Scientist: A methionine sits amid the greasy side chains of this helical site, on a transcriptional regulator from Actinomycetes. The target sequence is: MIFETYGPILDLEKVISAPHAGLAETVPTIYRLLVEALSREPRVLPAMLAEVLARPHDPALQALRRHFIPRMLAGLGQWLANEMTAGRIRTLPVPLLMQQMIGPVLIHFMTRPATGEIPGLDLPGTEETCAVFAEAFLHAVAVDDVGGRDE
The starting design, an 87-residue minibinder, is: SRRRRSREDEEDDRLILRFLRRYFQKMIRALKRSDLSPTTATRRLKAFLRGVAEIVEPILGDEALGRLADLIEETEDEFADYIRRVS

Structure prediction before any mutation:
């Protein structure tokens, strides 16, 4: 008996492995799952990221990156590469696509406690924020949604 | 599955656990300085420790996961002792 699914694979991997939906459905689902994961423990990620940024040469933080980056590339990175090969997403370096997809969500969660205190700067709720980010990403990179290819 | 761990991976696990011990101590110090009630501070510590565990579990070997569980229990016990002393 082989134990095939022991890995800590998020529901995200199920979504990107099941090619039953197009980009217009898959991307919003990815954002919802990312936000759900980050919303569970919102104070953890900002503090860990601050340590990583403050001490880029710390051997422990290098060890963390050495193990997390290959997992991200094998999952979300591979899915983006497949979508580019299929012609559904613009041809761009995968690391930049990953930053473009994940970056706004990370910044949103890192800064939300501070920006919520600024008078007149009202941020939408988490669900609306996800929809805005998903639409922006699709608009920027999806071939079919931005009026076709010009390459 | 990925049961086999290289000597280098085991060293990375030890480095990560050392960092997590420092990280948990920073959180405890922040909670001690806060105006939170004992119940709220304890709840926040537990949520924080669980969140860290969920993030790092995918990258740690089985032995390191056991040591992480011990470290979490030690951290919770340390804070519980502090709360009893100041209550």
């Amino acid at each position: 008996m082989i134990f095939e699914t022991y890995g800590p694979i998020l529901d995200l991997e199920k979504v990107i492995s099941a090619p039953h939906a197009g980009l217009a459905e898959t991307v919003p689902t990815i954002y919802r799952l990312l936000v759900e994961a980050l919303s569970r423990e919102p104070r953890v990620l900002p503090a860990m990221l601050a340590e990583v940024l403050a001490r880029p040469h710390d051997p422990a933080l290098q060890a963390l990156r050495r193990h997390f980056i290959p997992r991200m590339l094998a999952g979300l990175g591979q899915w983006l590469a497949n979508e580019m090969t299929a012609g559904r997403i613009r041809t761009l370096p995968v690391p930049l696509l990953m930053q473009q997809m994940i970056g706004p969500v990370l910044i949103h969660f890192m800064t939300r406690p501070a920006t919520g205190e600024i008078p007149g700067l009202d941020l939408p709720g988490t669900e609306e924020t996800c929809a805005v980010f998903a639409e922006a990403f699709l608009h920027a990179v999806a071939v079919d949604d931005v009026g076709g290819r010009d390459e | 599955s990925r049961r086999r761990r290289s000597r280098e991976d085991e060293e990375d696990d030890r480095l990560i656990l050392r960092f997590l011990r420092r990280y948990f101590q920073k959180m405890i110090r922040a909670l001690k300085r806060s105006d939170l009630s004992p119940t709220t501070a304890t709840r926040r510590l537990k949520a924080f420790l669980r969140g860290v565990a969920e993030i790092v579990e995918p990258i740690l070997g089985d032995e390191a996961l056991g040591r992480l569980a011990d470290l979490i229990e030690e951290t919770e016990d340390e804070f519980a002792d502090y709360i009893r002393r100041v209550s």
How do they meet?

Colleague: The binder's first helix lies along target residues from A47 to H67, while its second covers V44, F68 and that methionine, M48. Every complex here is a model, and every binding outcome a prediction drawn from it. Each step is compared with the reference, the best design so far.

Scientist: What does E to D at position 57 do, in the binder's second helix?

Colleague: E57 has no stable partner, and computed binding is essentially unchanged. The shorter aspartate only grazes target F3, and the reference stays.

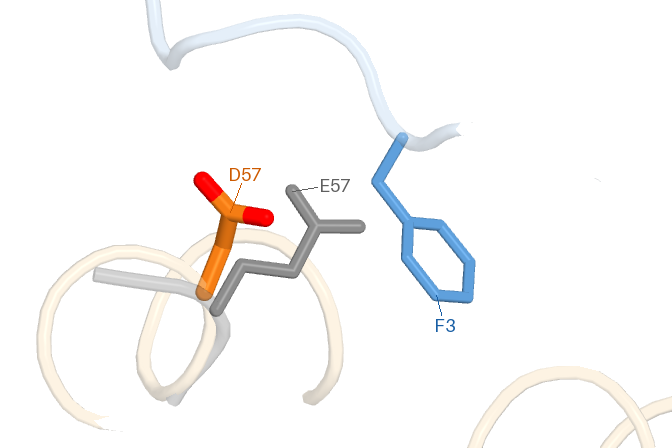
E to D at position 57 near F3, with the old side chain gray, the new one orange and target residues blue. Dashes in these pictures mark polar contacts in a single prediction; the description keeps to bonds found in a majority of the models.

Scientist: And V to A at position 52, where the valine rests on target V44?

Colleague: Computed binding goes up, making this the reference. Alanine just brushes target V44 and M48, but binder F19 now reaches M48, binder A47 meets target P42, and binder E54 forms a backbone-to-backbone hydrogen bond with target Y6. Less bulk probably lets the helices settle closer.

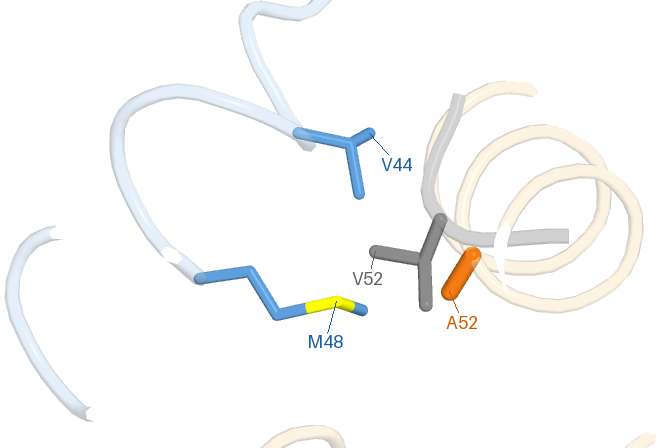
V to A at position 52, beside target V44 and M48.

Scientist: Suppose we combine A to L at position 53, E to F at 54, I to Y at 59 and I to L at 72.

Colleague: Binder A53 and I72 touch target F3, E54 engages target Y6 and R40, and I59 lies against target H67 and F68. The combination is predicted to be severely damaging, with no reliable placement of the binder. Crowding is plausible, but no single mutation can be blamed.

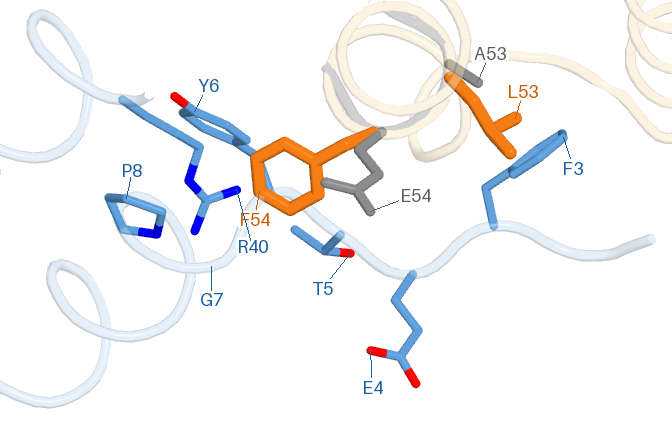
E to F at position 54 and A to L at 53, overlaid on the earlier pose near target F3, Y6 and R40.

Scientist: What about E to D at position 57 in the present reference?

Colleague: Here E57 touches target F3 and hydrogen-bonds to target T5. Computed binding goes down. Aspartate keeps neither contact, perhaps for lack of reach in this pose, and binder E54 loses target Y6. The same mutation can fare differently once its surroundings change.

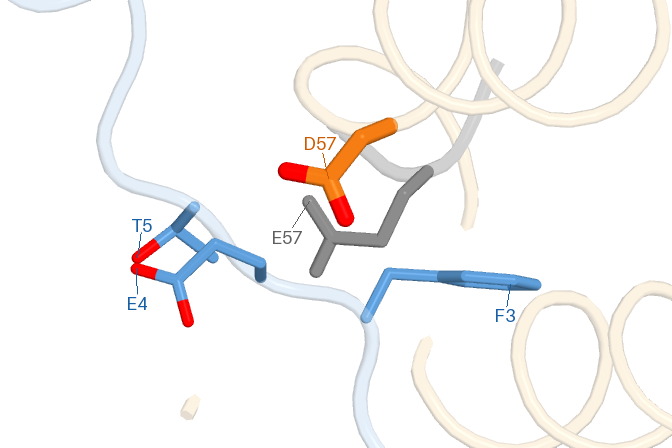
E to D at position 57, beside target F3, E4 and T5.

Scientist: And E to S at position 57, replacing that same glutamate?

Colleague: Serine is superior by the score and enters the reference. It keeps target F3 without the T5 hydrogen bond, while binder L65 gains F3 and binder V56 gains target M48. The benefit may come from that surrounding packing.

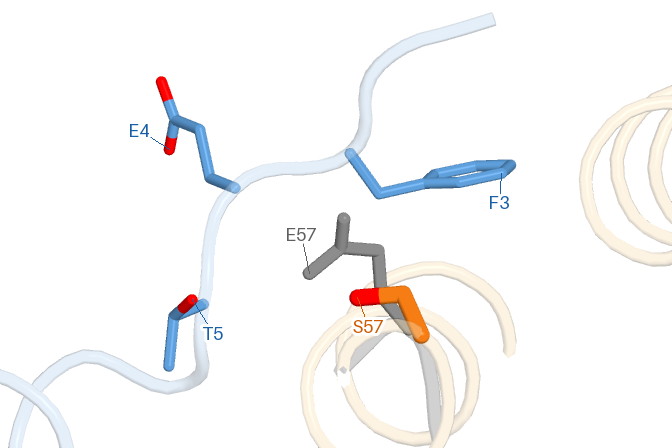
E to S at position 57, beside target F3, E4 and T5.

Scientist: How does A to S at position 41 fare, where alanine has no lasting target contact?

Colleague: It is predicted to be damaging. Serine finds no partner either, yet binder A47 leaves target P42 and binder V56 leaves target M48. Serine's weaker helix preference might matter, but direct contacts offer no explanation.

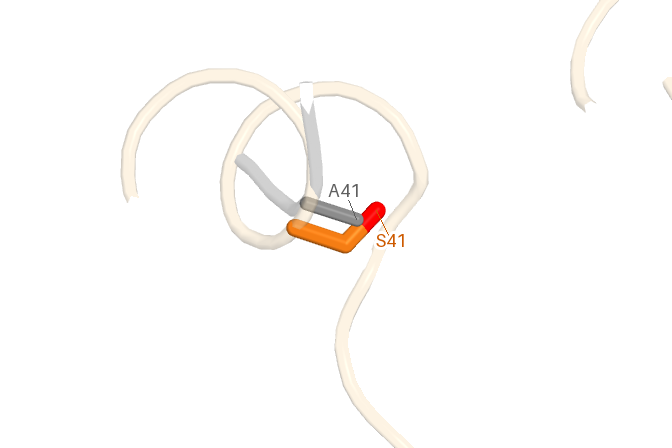
A to S at position 41, with no target residue close enough to show.

Scientist: Take S to T at position 6, Y to F at 23, S to D at 57 and L to I at 65.

Colleague: Binder S6 is free, and S57 and L65 touch target F3. Binder Y23 lies on target A47 and M48, hydrogen-bonding to the backbone of V44 and M48. The set is predicted to be advantageous and is carried forward.

F23 trades those hydrogen bonds for packing across target V44, A47, M48 and E51, plausibly suiting this largely greasy patch. Binder D57 adds target M1, I65 adds target I2, and T6 stays free. The credit cannot be divided, and aspartate at 57 never helped alone.

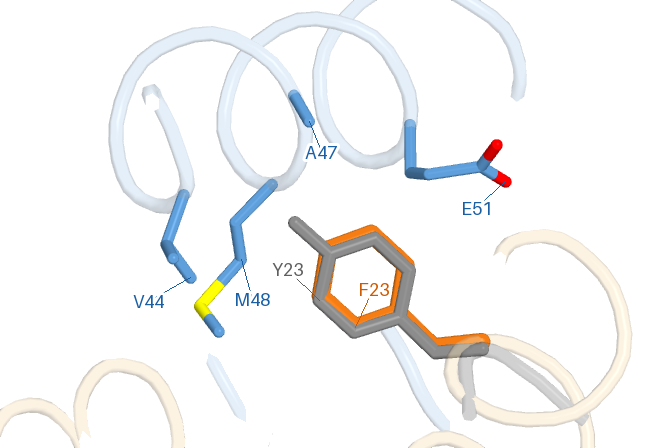
Y to F at position 23, against target V44, A47, M48 and E51.

Scientist: What follows from D to E at position 12, L to E at 15, A to M at 47 and I to V at 59?

Colleague: On the target, D12 bonds with R66 and H67, L15 covers P59, A60 and A63, the alanine meets P42, and I59 meets H67 and F68. The variant is inferior by the score. Binder E12 keeps its salt bridge but loses H67, E15 loses A63, M47 leaves P42, and V59 adds L64. Putting charge on a nonpolar patch at position 15 may contribute.

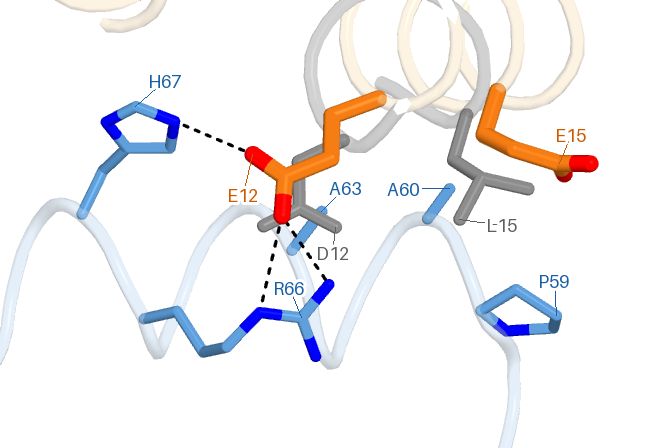
D to E at position 12 and L to E at 15, near target P59, A60, A63, R66 and H67.

Scientist: Consider L to M at position 15, R to K at 22, A to Y at 52 and P to K at 58.

Colleague: Binder L15 covers that same patch, R22 pairs with target D58, A52 skims target V44 and M48, and P58 touches target T5. Computed binding goes down sharply. The pose shifts, K22 makes no salt bridge, and M15 loses target A63. Binder K58 moves to target M72, while Y52 presses on V44 and M48. That ring may wedge the partners apart, consistent with alanine beating valine, though it is not tested alone.

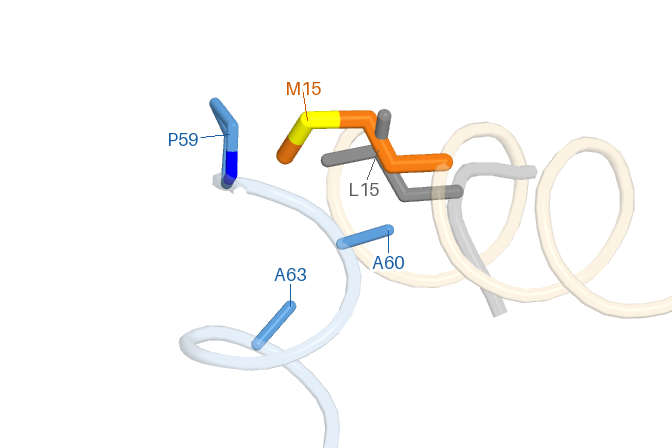
L to M at position 15, near target P59, A60 and A63.

Scientist: Binder R44 only grazes target P42. What does R to E at position 44 do?

Colleague: Computed binding goes down. Glutamate forms a salt bridge with target R43, but binder A47 and F48 lose target P42, and binder F23 loses target V44. The new charge pair seems to cost more in packing than it returns.

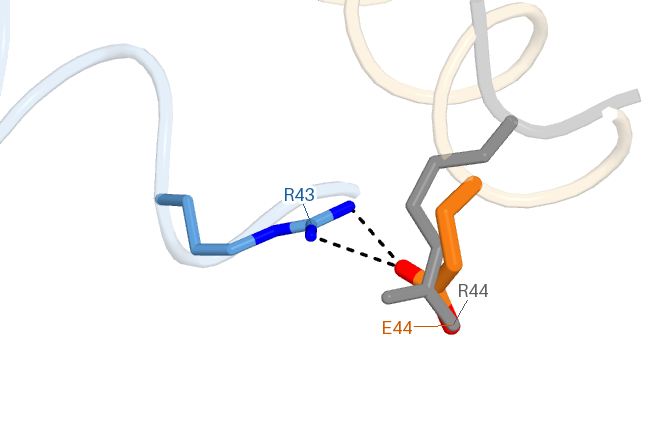
R to E at position 44, beside target R43.

Scientist: And R to A at position 5, in the loop that skims target H67?

Colleague: That is predicted to be tolerated, without displacing the reference. Alanine has no stable partner, suggesting the arginine contributes little.

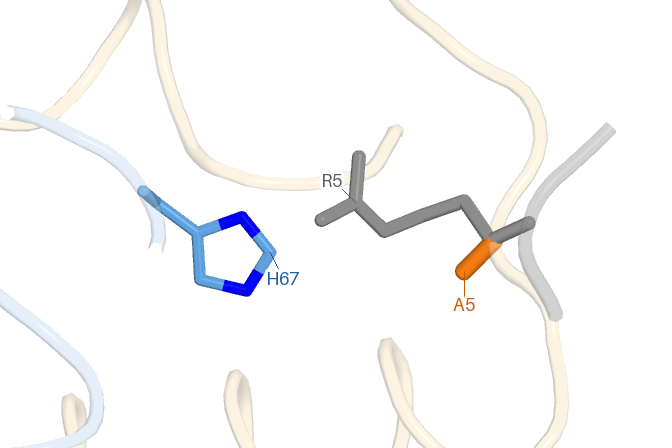
R to A at position 5, near target H67.

Scientist: What about E to F at position 54, I to V at 55, R to L at 67 and L to F at 68?

Colleague: Binder E54 engages target E4 and Y6, I55 nestles among target Y6, V44, L45 and M48, R67 is free, and L68 touches target F3. The result is far inferior by the score. Binder F54 touches only target T5, V55 only target M48 and F68, and positions 67 and 68 hold nothing. Losing the Y6 backbone bond and isoleucine's broad packing could both matter.

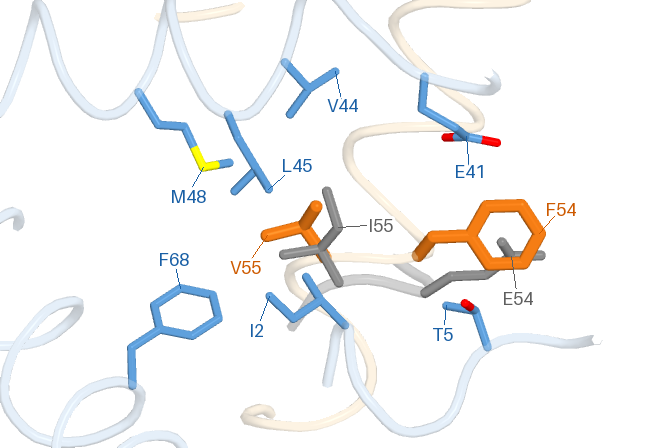
I to V at position 55 and E to F at 54, near target T5, V44, L45, M48 and F68.

Scientist: Now take I to K at position 16, L to A at 20, R to Y at 50 and A to Q at 53.

Colleague: Binder I16 rests on target A63 and L64, L20 brushes target M48, R50 is free, and A53 touches target F3. Computed binding goes down steeply, and no trustworthy pose emerges. Burying lysine against a greasy surface is one suspect.

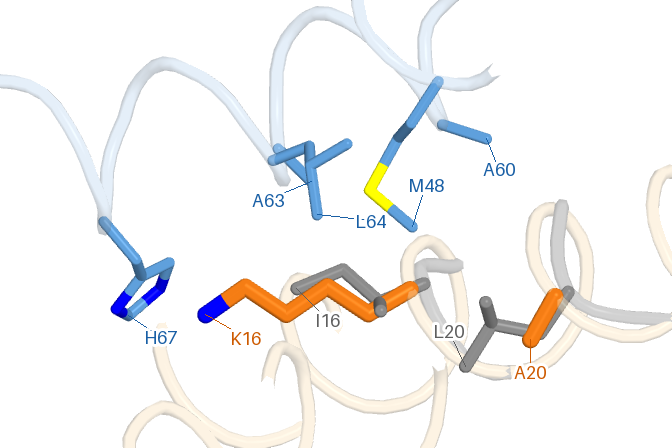
I to K at position 16 and L to A at 20, overlaid on the earlier pose near target M48, A63 and L64.

Scientist: How about R to M at position 22, F to Y at 48, I to V at 59 and L to F at 68?

Colleague: On the target, R22 pairs with D58, F48 covers P42 and V44, I59 meets H67 and F68, and L68 meets F3. The combination is predicted to be damaging. Methionine cannot form the salt bridge, while the other replacements keep their partners. That loss is a likely contributor, though binder F19 also leaves target M48.

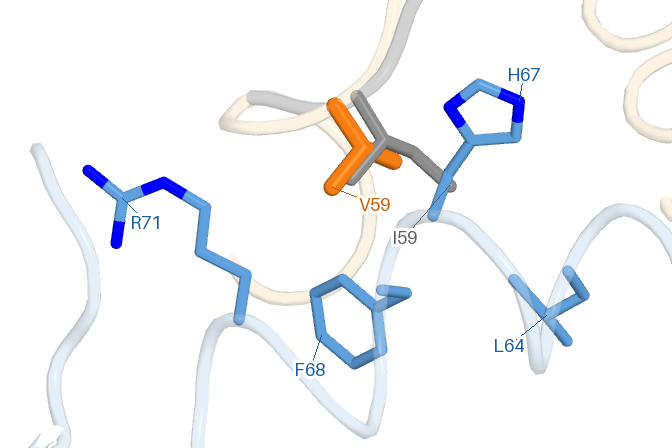
I to V at position 59, near target L64, H67, F68 and R71.

Scientist: And F to V at position 19, where the ring spans target M48, E51, L61 and L64?

Colleague: Computed binding goes down a long way. Valine reaches only target L61, and binder L15, F23 and V56 each lose some packing. Since the mutation stands alone, it is good evidence that the ring anchors this region.

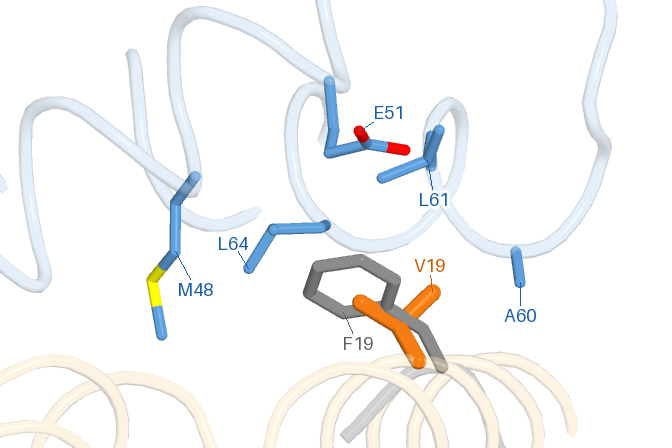
F to V at position 19, among target M48, E51, A60, L61 and L64.

Scientist: What of R to Q at position 5, D to V at 12, K to H at 26 and I to K at 59?

Colleague: Binder R5 skims target H67, D12 bonds with target R66 and H67, K26 pairs with target E51, and I59 lies on target H67 and F68. Together they are predicted to be heavily damaging, leaving the binder's position uncertain. Removing salt bridges and charging a nonpolar contact could each be responsible.

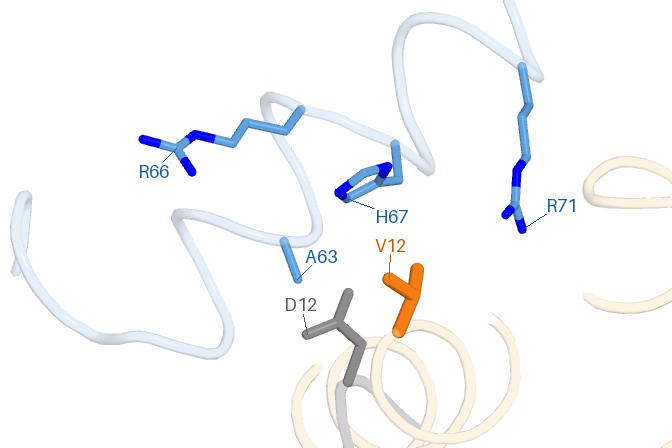
D to V at position 12, near target A63, R66, H67 and R71.

Scientist: Which design comes out best overall?

Colleague: The one from step seven, far superior to the start by the score, with a confidently modeled interface. It carries T6, F23, A52, D57 and I65, and reads: SRRRRTREDEEDDRLILRFLRRFFQKMIRALKRSDLSPTTATRRLKAFLRGAAEIVDPILGDEAIGRLADLIEETEDEFADYIRRVS

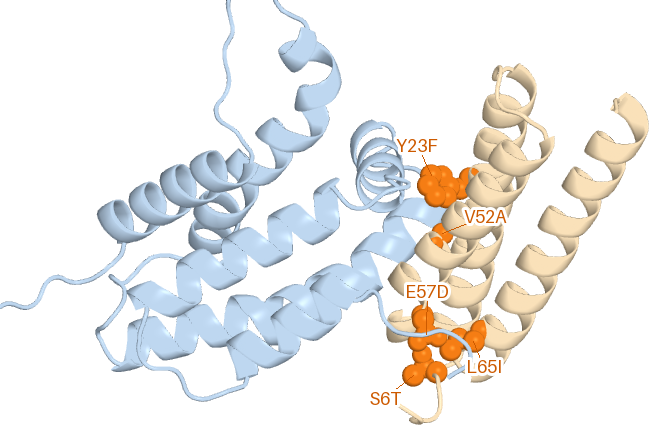
The final complex, with the target pale blue, the binder pale orange and side chains that differ from the start as orange spheres.

Scientist: So what does this target want from a binder?

Colleague: The predictions favor a hydrophobic core around target V44, M48, L61 and L64, with a large ring at binder position 19 and a small side chain at 52. Evidence from combined mutations also supports phenylalanine at 23 and aliphatic residues at 15, 16, 55 and 59.

At the edges, they favor keeping binder D12, R22 and K26 opposite target R66, D58 and E51, along with binder E54's backbone bond to target Y6. Binder positions 53, 57, 65, 68 and 72 gather around target F3, with the choice at 57 depending on context. They argue against shrinking F19, adding bulk at 52, charging the greasy contacts, or gaining a salt bridge at the expense of packing on target P42 and V44.